Researcher: The target is YxiS, from Bacillales: MDNKSVEELIIKKYQDGEKTMIRLFVEWCRNHQLDPHMVYHLAYPEQEKNSILIEILEEIDQQDPLKIPDHTLLEVLQYFGNDELAFVVVDLIEKKSRRS
The starting nanobody, numbered sequentially along its chain, is: QLQLQESGPGLVKPSETLSLTCTVSGGNIFGRFNVLGWIRQPPGKGLEWIGHIDHSGSTNYNPSLENRVTISVDTSKNQFSLKLSSVTAADTAVYYCAKGWRLRRDRDGVLWLYRGQGTLVTVSS

Co-folded model of the target and the binder:
């Protein structure tokens, strides 16, 4: 599956709700060897662990990884108004680009 | 999917105004935290940030250019533009339009996610 096909599938699915958004976030974290719980906590330190995030992590170990482009995740987070997580992701992308 | 394309004259006379347009296709021109901007690369030199404009119309320009620069957006045409007045040979460069995400920790900082192919503008008599 090429990047355009993955992007089209993701765009079609993200209108299905918060679970699709969180799945994209988790896949992106996998692409970058990041712990989704830690990244989510950076954005929302006062929240308890997200139950949808836990559910997705239990499921995703049994699935093939998806490659999620940086811009795709940020567009989806912006669409859902997940501003704090979007800013954390932006910072992480910027830090990674400085080290490489 | 989202693509940016620069257009405008490749040759501009000294003292005149350089005018470029960026057309955005395959997506929205920008959202609430995006910025639209212009960067240039003079021959044999590094990239130089020119300025950017956000969703509210607020602009931020490179201080060395700010009295000569205007960036504007036409959302109905999915376009944004650069005008650089009173050009000299020092303004010869490859000009790129870009779309990025504003950094929280640095109000002037932008993570540029999309960049056009670039267009060479030469300032010459």
């Amino acid at each position: 599956m090429d990047n355009k096909s993955v992007e089209e599938l993701i765009i079609k699915k993200y209108q299905d709700g918060e679970k699709t958004m969180i799945r994209l976030f988790v896949e992106w974290c996998r692409n970058h060897q990041l712990d989704p719980h830690m990244v989510y906590h950076l954005a929302y330190p006062e929240q308890e662990k997200n139950s949808i995030l836990i559910e997705i992590l239990e499921e995703i170990d049994q699935q093939d990884p998806l490659k999620i482009p940086d811009h795709t995740l940020l567009e989806v987070l912006q669409y859902f108004g997940n501003d704090e997580l979007a800013f954390v992701v932006v910072d992480l992308i910027e830090k990674k680009s400085r080290r490489s | 999917q989202l693509q940016l394309q620069e257009s405008g004259p490749g040759l501009v006379k000294p003292s005149e105004t350089l005018s470029l347009t960026c057309t955005v296709s395959g997506g929205n021109i920008f959202g609430r935290f995006n910025v639209l901007g212009w960067i240039r690369q003079p021959p044999g030199k590094g990239l130089e940030w020119i300025g950017h404009i956000d969703h509210s119309g607020s602009t931020n320009y490179n201080p060395s250019l700010e009295n000569r620069v205007t960036i504007s957006v036409d959302t109905s045409k999915n376009q944004f533009s650069l005008k650089l007045s009173s050009v000299t040979a020092a303004d010869t460069a490859v000009y790129y339009c870009a779309k990025g995400w504003r950094l929280r920790r640095d109000r002037d900082g932008v993570l540029w996610l999309y960049r056009g192919q670039g267009t060479l503008v030469t300032v010459s008599s």

Modeller: All structures and binding effects described here are computed predictions, with no laboratory measurement behind them.

Researcher: How should the binder variant L103->N rank against the starting sequence?

Modeller: About level in predicted binding. This CDR3 swap trades a hydrophobic side chain for a polar amide, but neither version can be placed reliably on the target, so there are no contacts to compare. L103 stays.

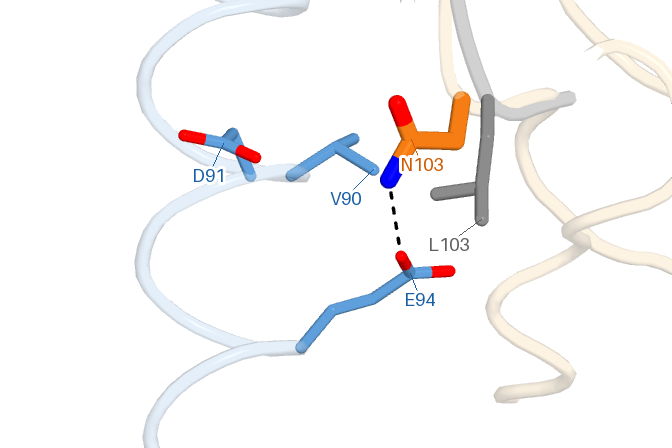
Binder swap L103->N, with the old side chain in gray, the new one in orange and target residues V90, D91 and E94 in blue. Here and below, any dashes link polar atoms that lie close in one sampled model; some don't hold up in repeat predictions, and the text doesn't count them.

Researcher: Does F33->Y, in CDR1, reduce the binder's hold on the target?

Modeller: Yes, the predicted hold is reduced. Tyrosine adds a hydroxyl to the ring, but with both binding modes uncertain, the cause is unclear. F33 stays.

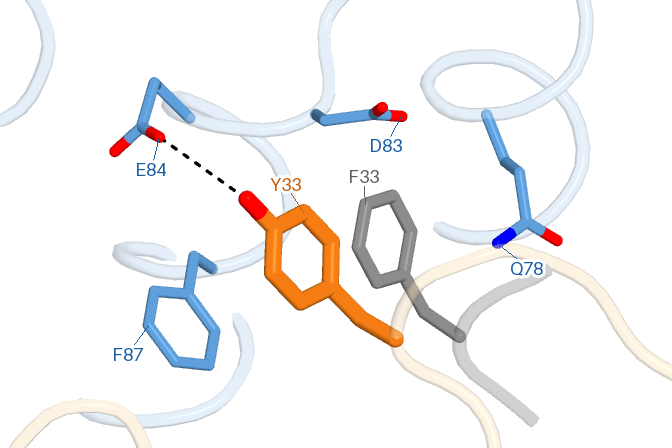
Binder swap F33->Y with target Q78, D83, E84 and F87.

Researcher: Could W101->Y, in CDR3, cost the binder some grip?

Modeller: Yes, the modelled grip loosens. Tyrosine offers less aromatic surface than tryptophan, which might matter, though neither version docks clearly enough to tell. W101 stays.

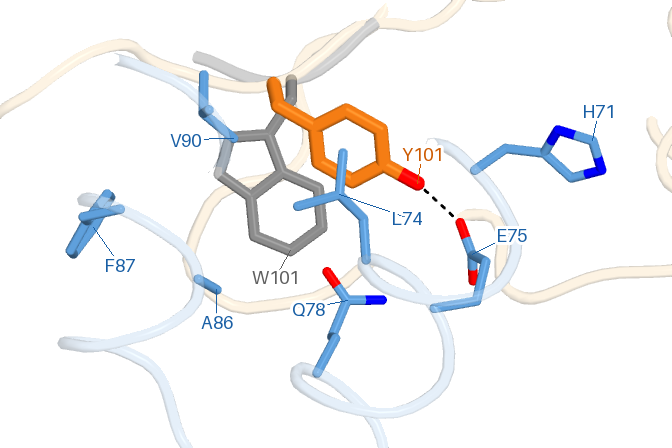
Binder swap W101->Y with target residues including H71, L74 and V90.

Researcher: Is the L111->F version a better binder than the starting sequence?

Modeller: Yes, it is predicted to be better. With leucine the binder's placement is uncertain, whereas now it settles with the CDR3 phenylalanine against target V90, I93 and E94. The larger ring plausibly covers this largely hydrophobic stretch of helix more fully. This variant becomes the parent sequence, on which further swaps are made.

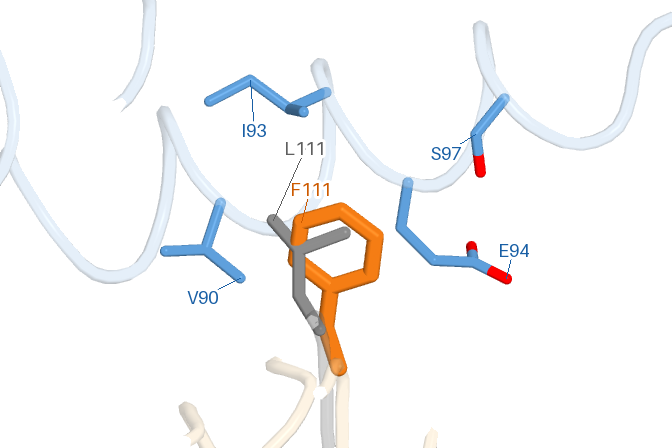
Binder swap L111->F with target V90, I93, E94 and S97.

Researcher: Where does R32->W together with R104->I rank against the parent sequence?

Modeller: Far below it in predicted binding. In the parent, binder R32 in CDR1 forms a salt bridge with target E84. Binder R104 in CDR3 lies against target F87, V88 and D91 and hydrogen bonds to the backbone of L42. The variant has no dependable placement. Losing two positive charges beside an acidic surface may be responsible, but the swaps cannot be judged separately. Both are dropped.

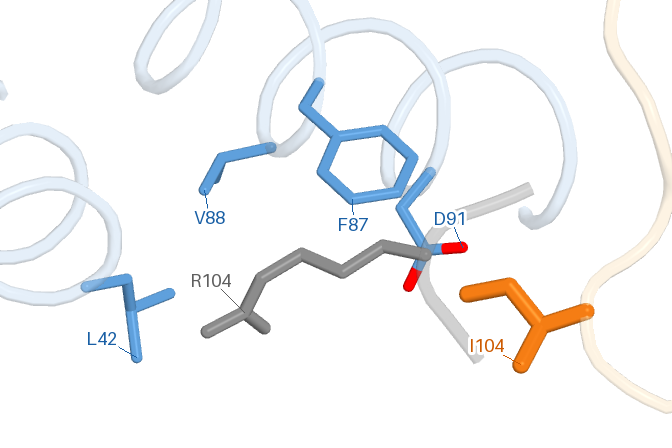
Binder swap R104->I, overlaid on the parent's pose, with target L42, F87, V88 and D91.

Researcher: Does F33->L weaken the binder's hold?

Modeller: No, the computed hold is about the same. Phenylalanine contacts target D83, E84 and F87, while leucine contacts D83, A86 and F87. Binder R32 switches its salt bridge from target E84 to D83, and binder K99 gains one with target E75, but binder W101 and R105 lose contact with target A86 and K95, respectively. Gains and losses may cancel. The parent keeps F33.

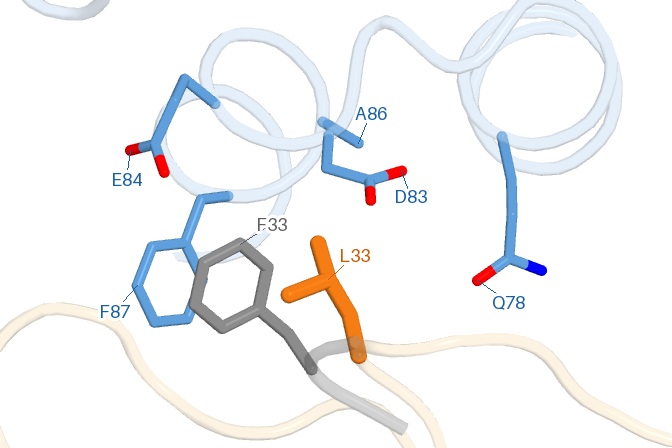
Binder swap F33->L with target Q78, D83, E84, A86 and F87.

Researcher: Might L103->K cost the binder some of its grip?

Modeller: Yes, the grip is expected to loosen. In the parent, binder L103 rests against target E94. Lysine looks like a natural partner for that glutamate, yet the variant's placement becomes uncertain, and the contacts do not explain why. The parent is unchanged.

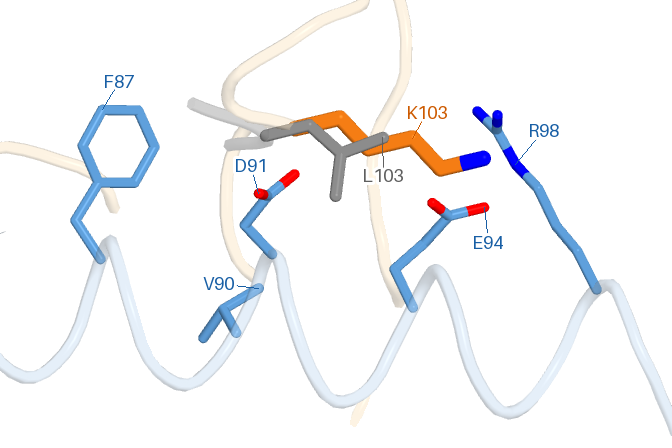
Binder swap L103->K with target F87, V90, D91, E94 and R98.

Researcher: Does L103->K combined with L113->Q make a better binder than the parent sequence?

Modeller: Yes, a far better one by prediction. In CDR3, binder L113 lies against target H71, whereas Q113 hydrogen bonds to target D70. Binder K103 now forms a salt bridge with target E94, although the target's positive R98 is close by.

The binder also shifts. Its L2 and the backbone of its G26 reach target H71, and its R32 hydrogen bonds to the backbone of target Q78. In exchange, binder R32 and F33 let go of target E84, and binder N34 loses its hydrogen bond to target Q78. Since K103 alone ranks worse, Q113 makes the difference here, perhaps by favoring a pose in which the lysine can pair. No variant shows Q113 without K103. Both swaps enter the parent sequence.

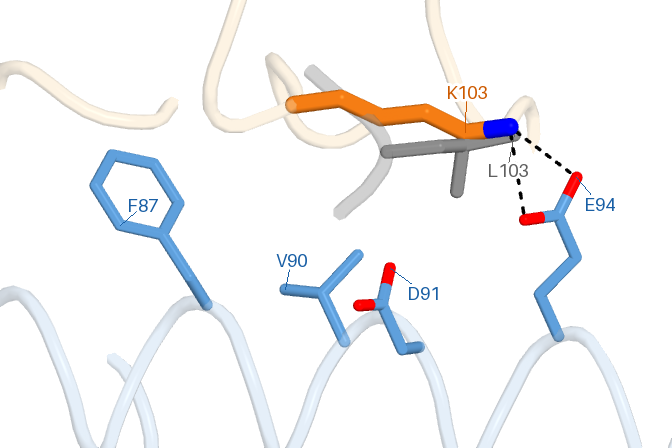
Binder swap L103->K with target F87, V90, D91 and E94.

Researcher: How should F33->Q with Y114->T be ranked against that parent?

Modeller: Far below it, according to the prediction. Binder F33 nestles among target Q78, D83, A86 and F87, while binder Y114 in CDR3 only grazes target D70 and H71. With both replaced, no clear binding mode remains. Lost hydrophobic contact at position 33 is a reasonable suspect, but this pair does not isolate it. Neither is kept.

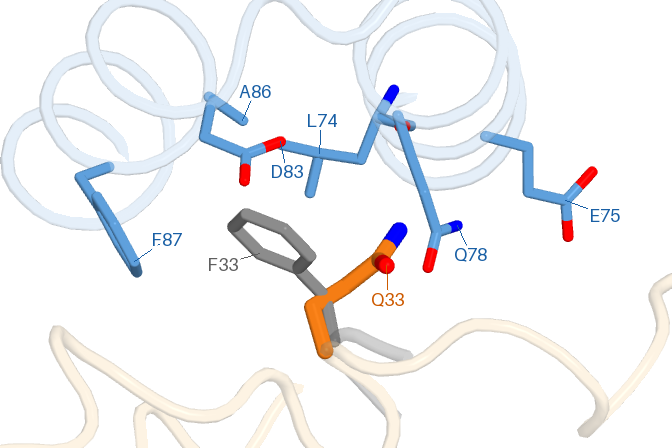
Binder swap F33->Q, overlaid on the parent's pose, with target residues including Q78, D83, A86 and F87.

Researcher: Does Q113->V reduce how well the binder holds on?

Modeller: Yes, the predicted hold is greatly reduced. Valine's short, nonpolar side chain cannot make glutamine's hydrogen bond to target D70, and the binder no longer docks convincingly. That suggests this polar contact helps secure the pose. Q113 stays.

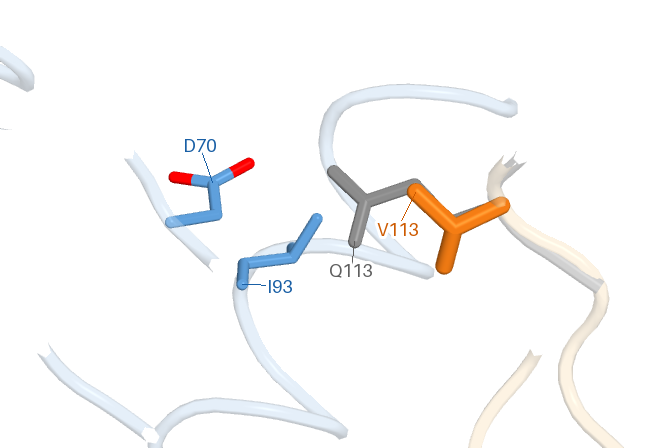
Binder swap Q113->V, overlaid on the parent's pose, with target D70 and I93.

Researcher: Could N28->V, in CDR1, loosen the binder's grip?

Modeller: No, the modelled grip stays much as before. Asparagine and valine both merely brush target E75, so this side chain probably contributes little. The parent keeps N28.

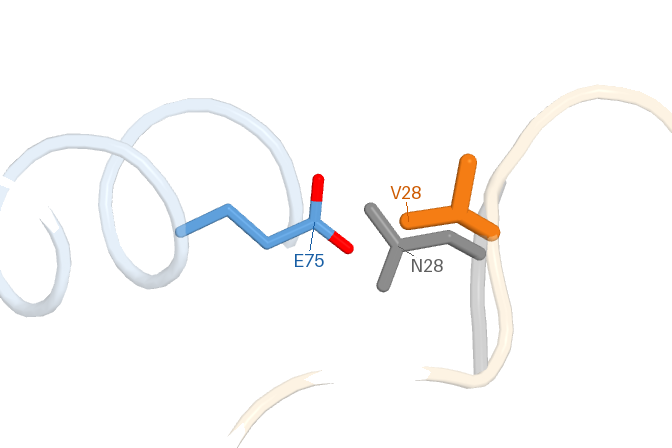
Binder swap N28->V with target E75.

Researcher: Is the variant with W101->Y and Q113->D a better binder than the parent sequence?

Modeller: No, it is predicted to be far poorer. Binder W101 touches target H71, L74 and V90, and tyrosine keeps only L74 and V90. At binder position 113, aspartate replaces the hydrogen bond to target D70 with a negative charge beside that acid. Reduced packing and repulsion could both contribute, in unknown shares. Both swaps are dropped.

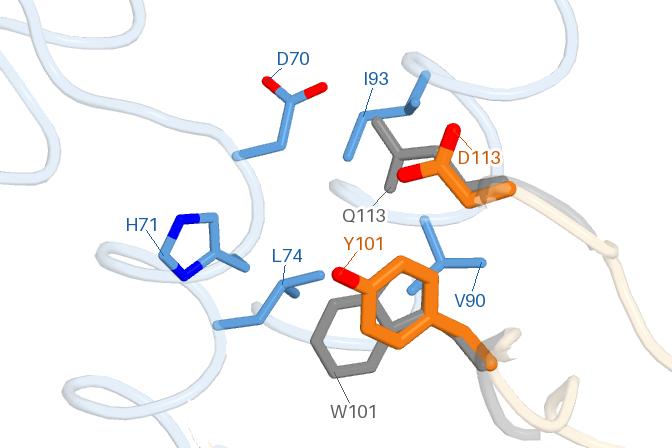
Binder swaps W101->Y and Q113->D with target D70, H71, L74, V90 and I93.

Researcher: Does F33->L reduce the hold of the present parent, with its K103 and Q113?

Modeller: No, the computed hold becomes firmer. Like phenylalanine, leucine sits against target Q78, D83, A86 and F87, with a backbone hydrogen bond to Q78. Nearby, binder N28 gains packing against target E75, while binder R32 loses its packing against target Q78. These small differences do not clearly explain the gain. Leucine may fit the shifted pose better, which would account for the same swap being neutral earlier. L33 joins the parent sequence.

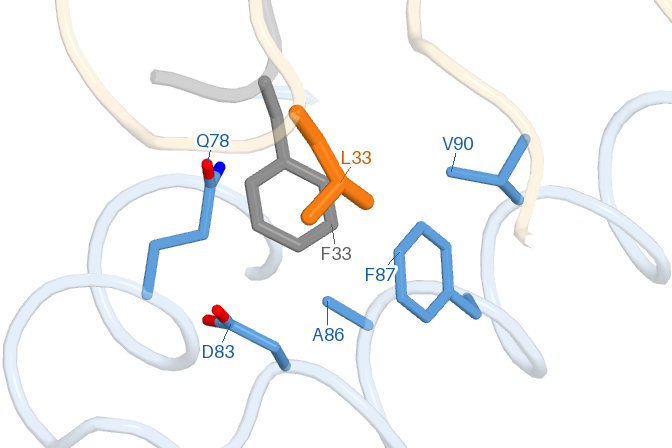
Binder swap F33->L with target Q78, D83, A86, F87 and V90.

Researcher: Could G31->D plus R32->Y cost the binder some grip?

Modeller: Yes, the predicted grip loosens sharply. Binder G31 only skims target Q78, but binder R32 has a backbone hydrogen bond to Q78 and a salt bridge with target D83. The variant cannot be placed with confidence. Together the swaps remove a positive charge and add a negative one near an acidic patch, and replacing glycine may also strain the loop. Either swap could be responsible, and neither is kept.

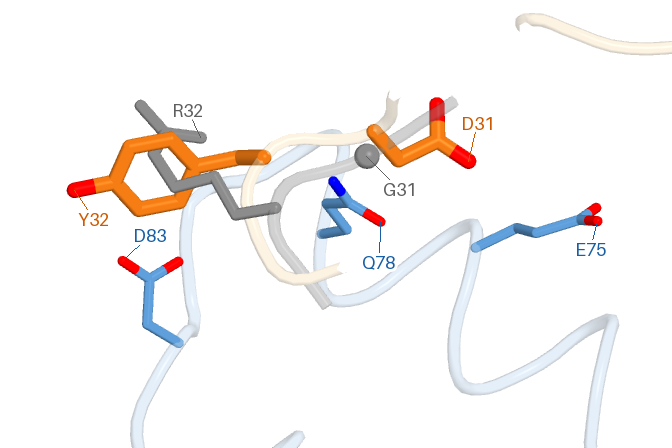
Binder swaps G31->D and R32->Y with target E75, Q78 and D83.

Researcher: How does L33->D rank against the parent sequence?

Modeller: Far below it in modelled binding. Leucine fits among target Q78, D83, A86 and F87, whereas with aspartate the binder finds no reliable seat. A carboxylate would probably be costly to bury against A86 and F87, and D83 would tend to repel it. L33 stays.

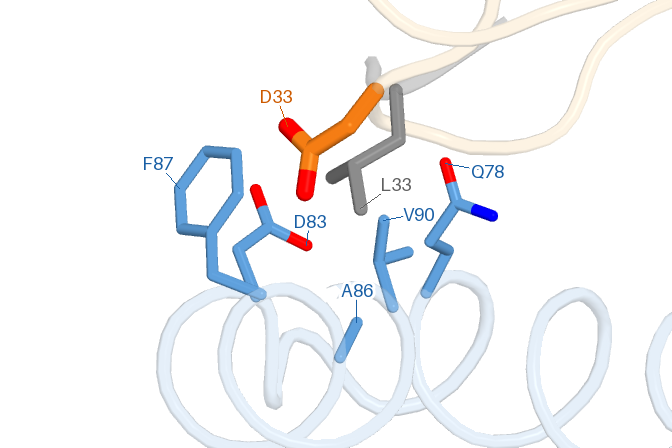
Binder swap L33->D, overlaid on the parent's pose, with target Q78, D83, A86, F87 and V90.

Researcher: Is the F111->W version a better binder than the parent sequence?

Modeller: No, it is expected to be much poorer. Tryptophan meets the same target residues as phenylalanine: V90, I93 and E94. Elsewhere, binder W101 gains contact with target E75 and Q78, but binder L2 and G26 lose their contacts with target H71, and binder N28 loses its backbone hydrogen bond to target E75. The bulkier ring may nudge the binder enough to disturb those distant contacts. F111 stays.

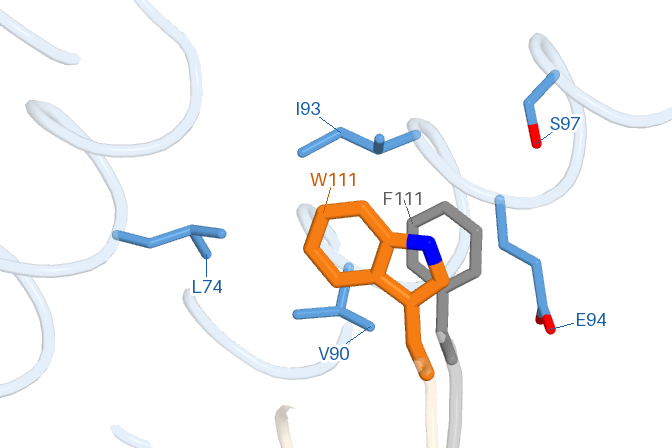
Binder swap F111->W with target L74, V90, I93, E94 and S97.

Researcher: Which design ranks best overall?

Modeller: The one carrying F33->L, L103->K, L111->F and L113->Q. It is predicted to bind far better than the start, with a confidently modelled interface. Its sequence is: QLQLQESGPGLVKPSETLSLTCTVSGGNIFGRLNVLGWIRQPPGKGLEWIGHIDHSGSTNYNPSLENRVTISVDTSKNQFSLKLSSVTAADTAVYYCAKGWRKRRDRDGVFWQYRGQGTLVTVSS

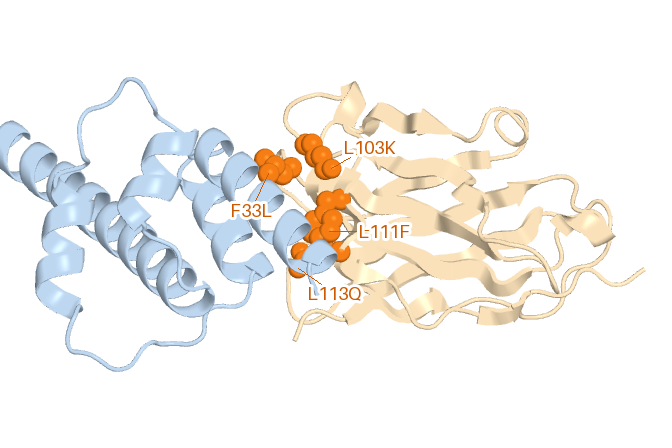
The whole final complex, with the target in pale blue, the binder in pale orange and the side chains that differ from the start as orange spheres.

Researcher: What does this target want from a binder?

Modeller: The predictions favor hydrophobic side chains of the appropriate size against the target's helices. Binder W101 covers target H71, L74 and V90, and both variants with tyrosine there rank lower. At binder position 111, facing target V90 and I93, phenylalanine beats both leucine and tryptophan. At binder position 33, beside target A86 and F87, leucine matches or beats phenylalanine depending on the other swaps, while tyrosine and aspartate do worse.

Around that core, the predictions favor partners for the target's acids. Binder R32, R104 and K103 form salt bridges with target D83, E84 and E94, respectively, and binder Q113 hydrogen bonds to target D70. The lysine is favored only alongside that glutamine, so an apparent charge match is not enough by itself. Binder L2 and backbone hydrogen bonds from CDR1 complete the interface along target H71, E75 and Q78.

The predictions argue against adding negative charge near target D70 or D83, trading the binder's interface arginines for uncharged residues, or putting a nonpolar side chain at binder position 113, although some of that evidence comes only from paired swaps.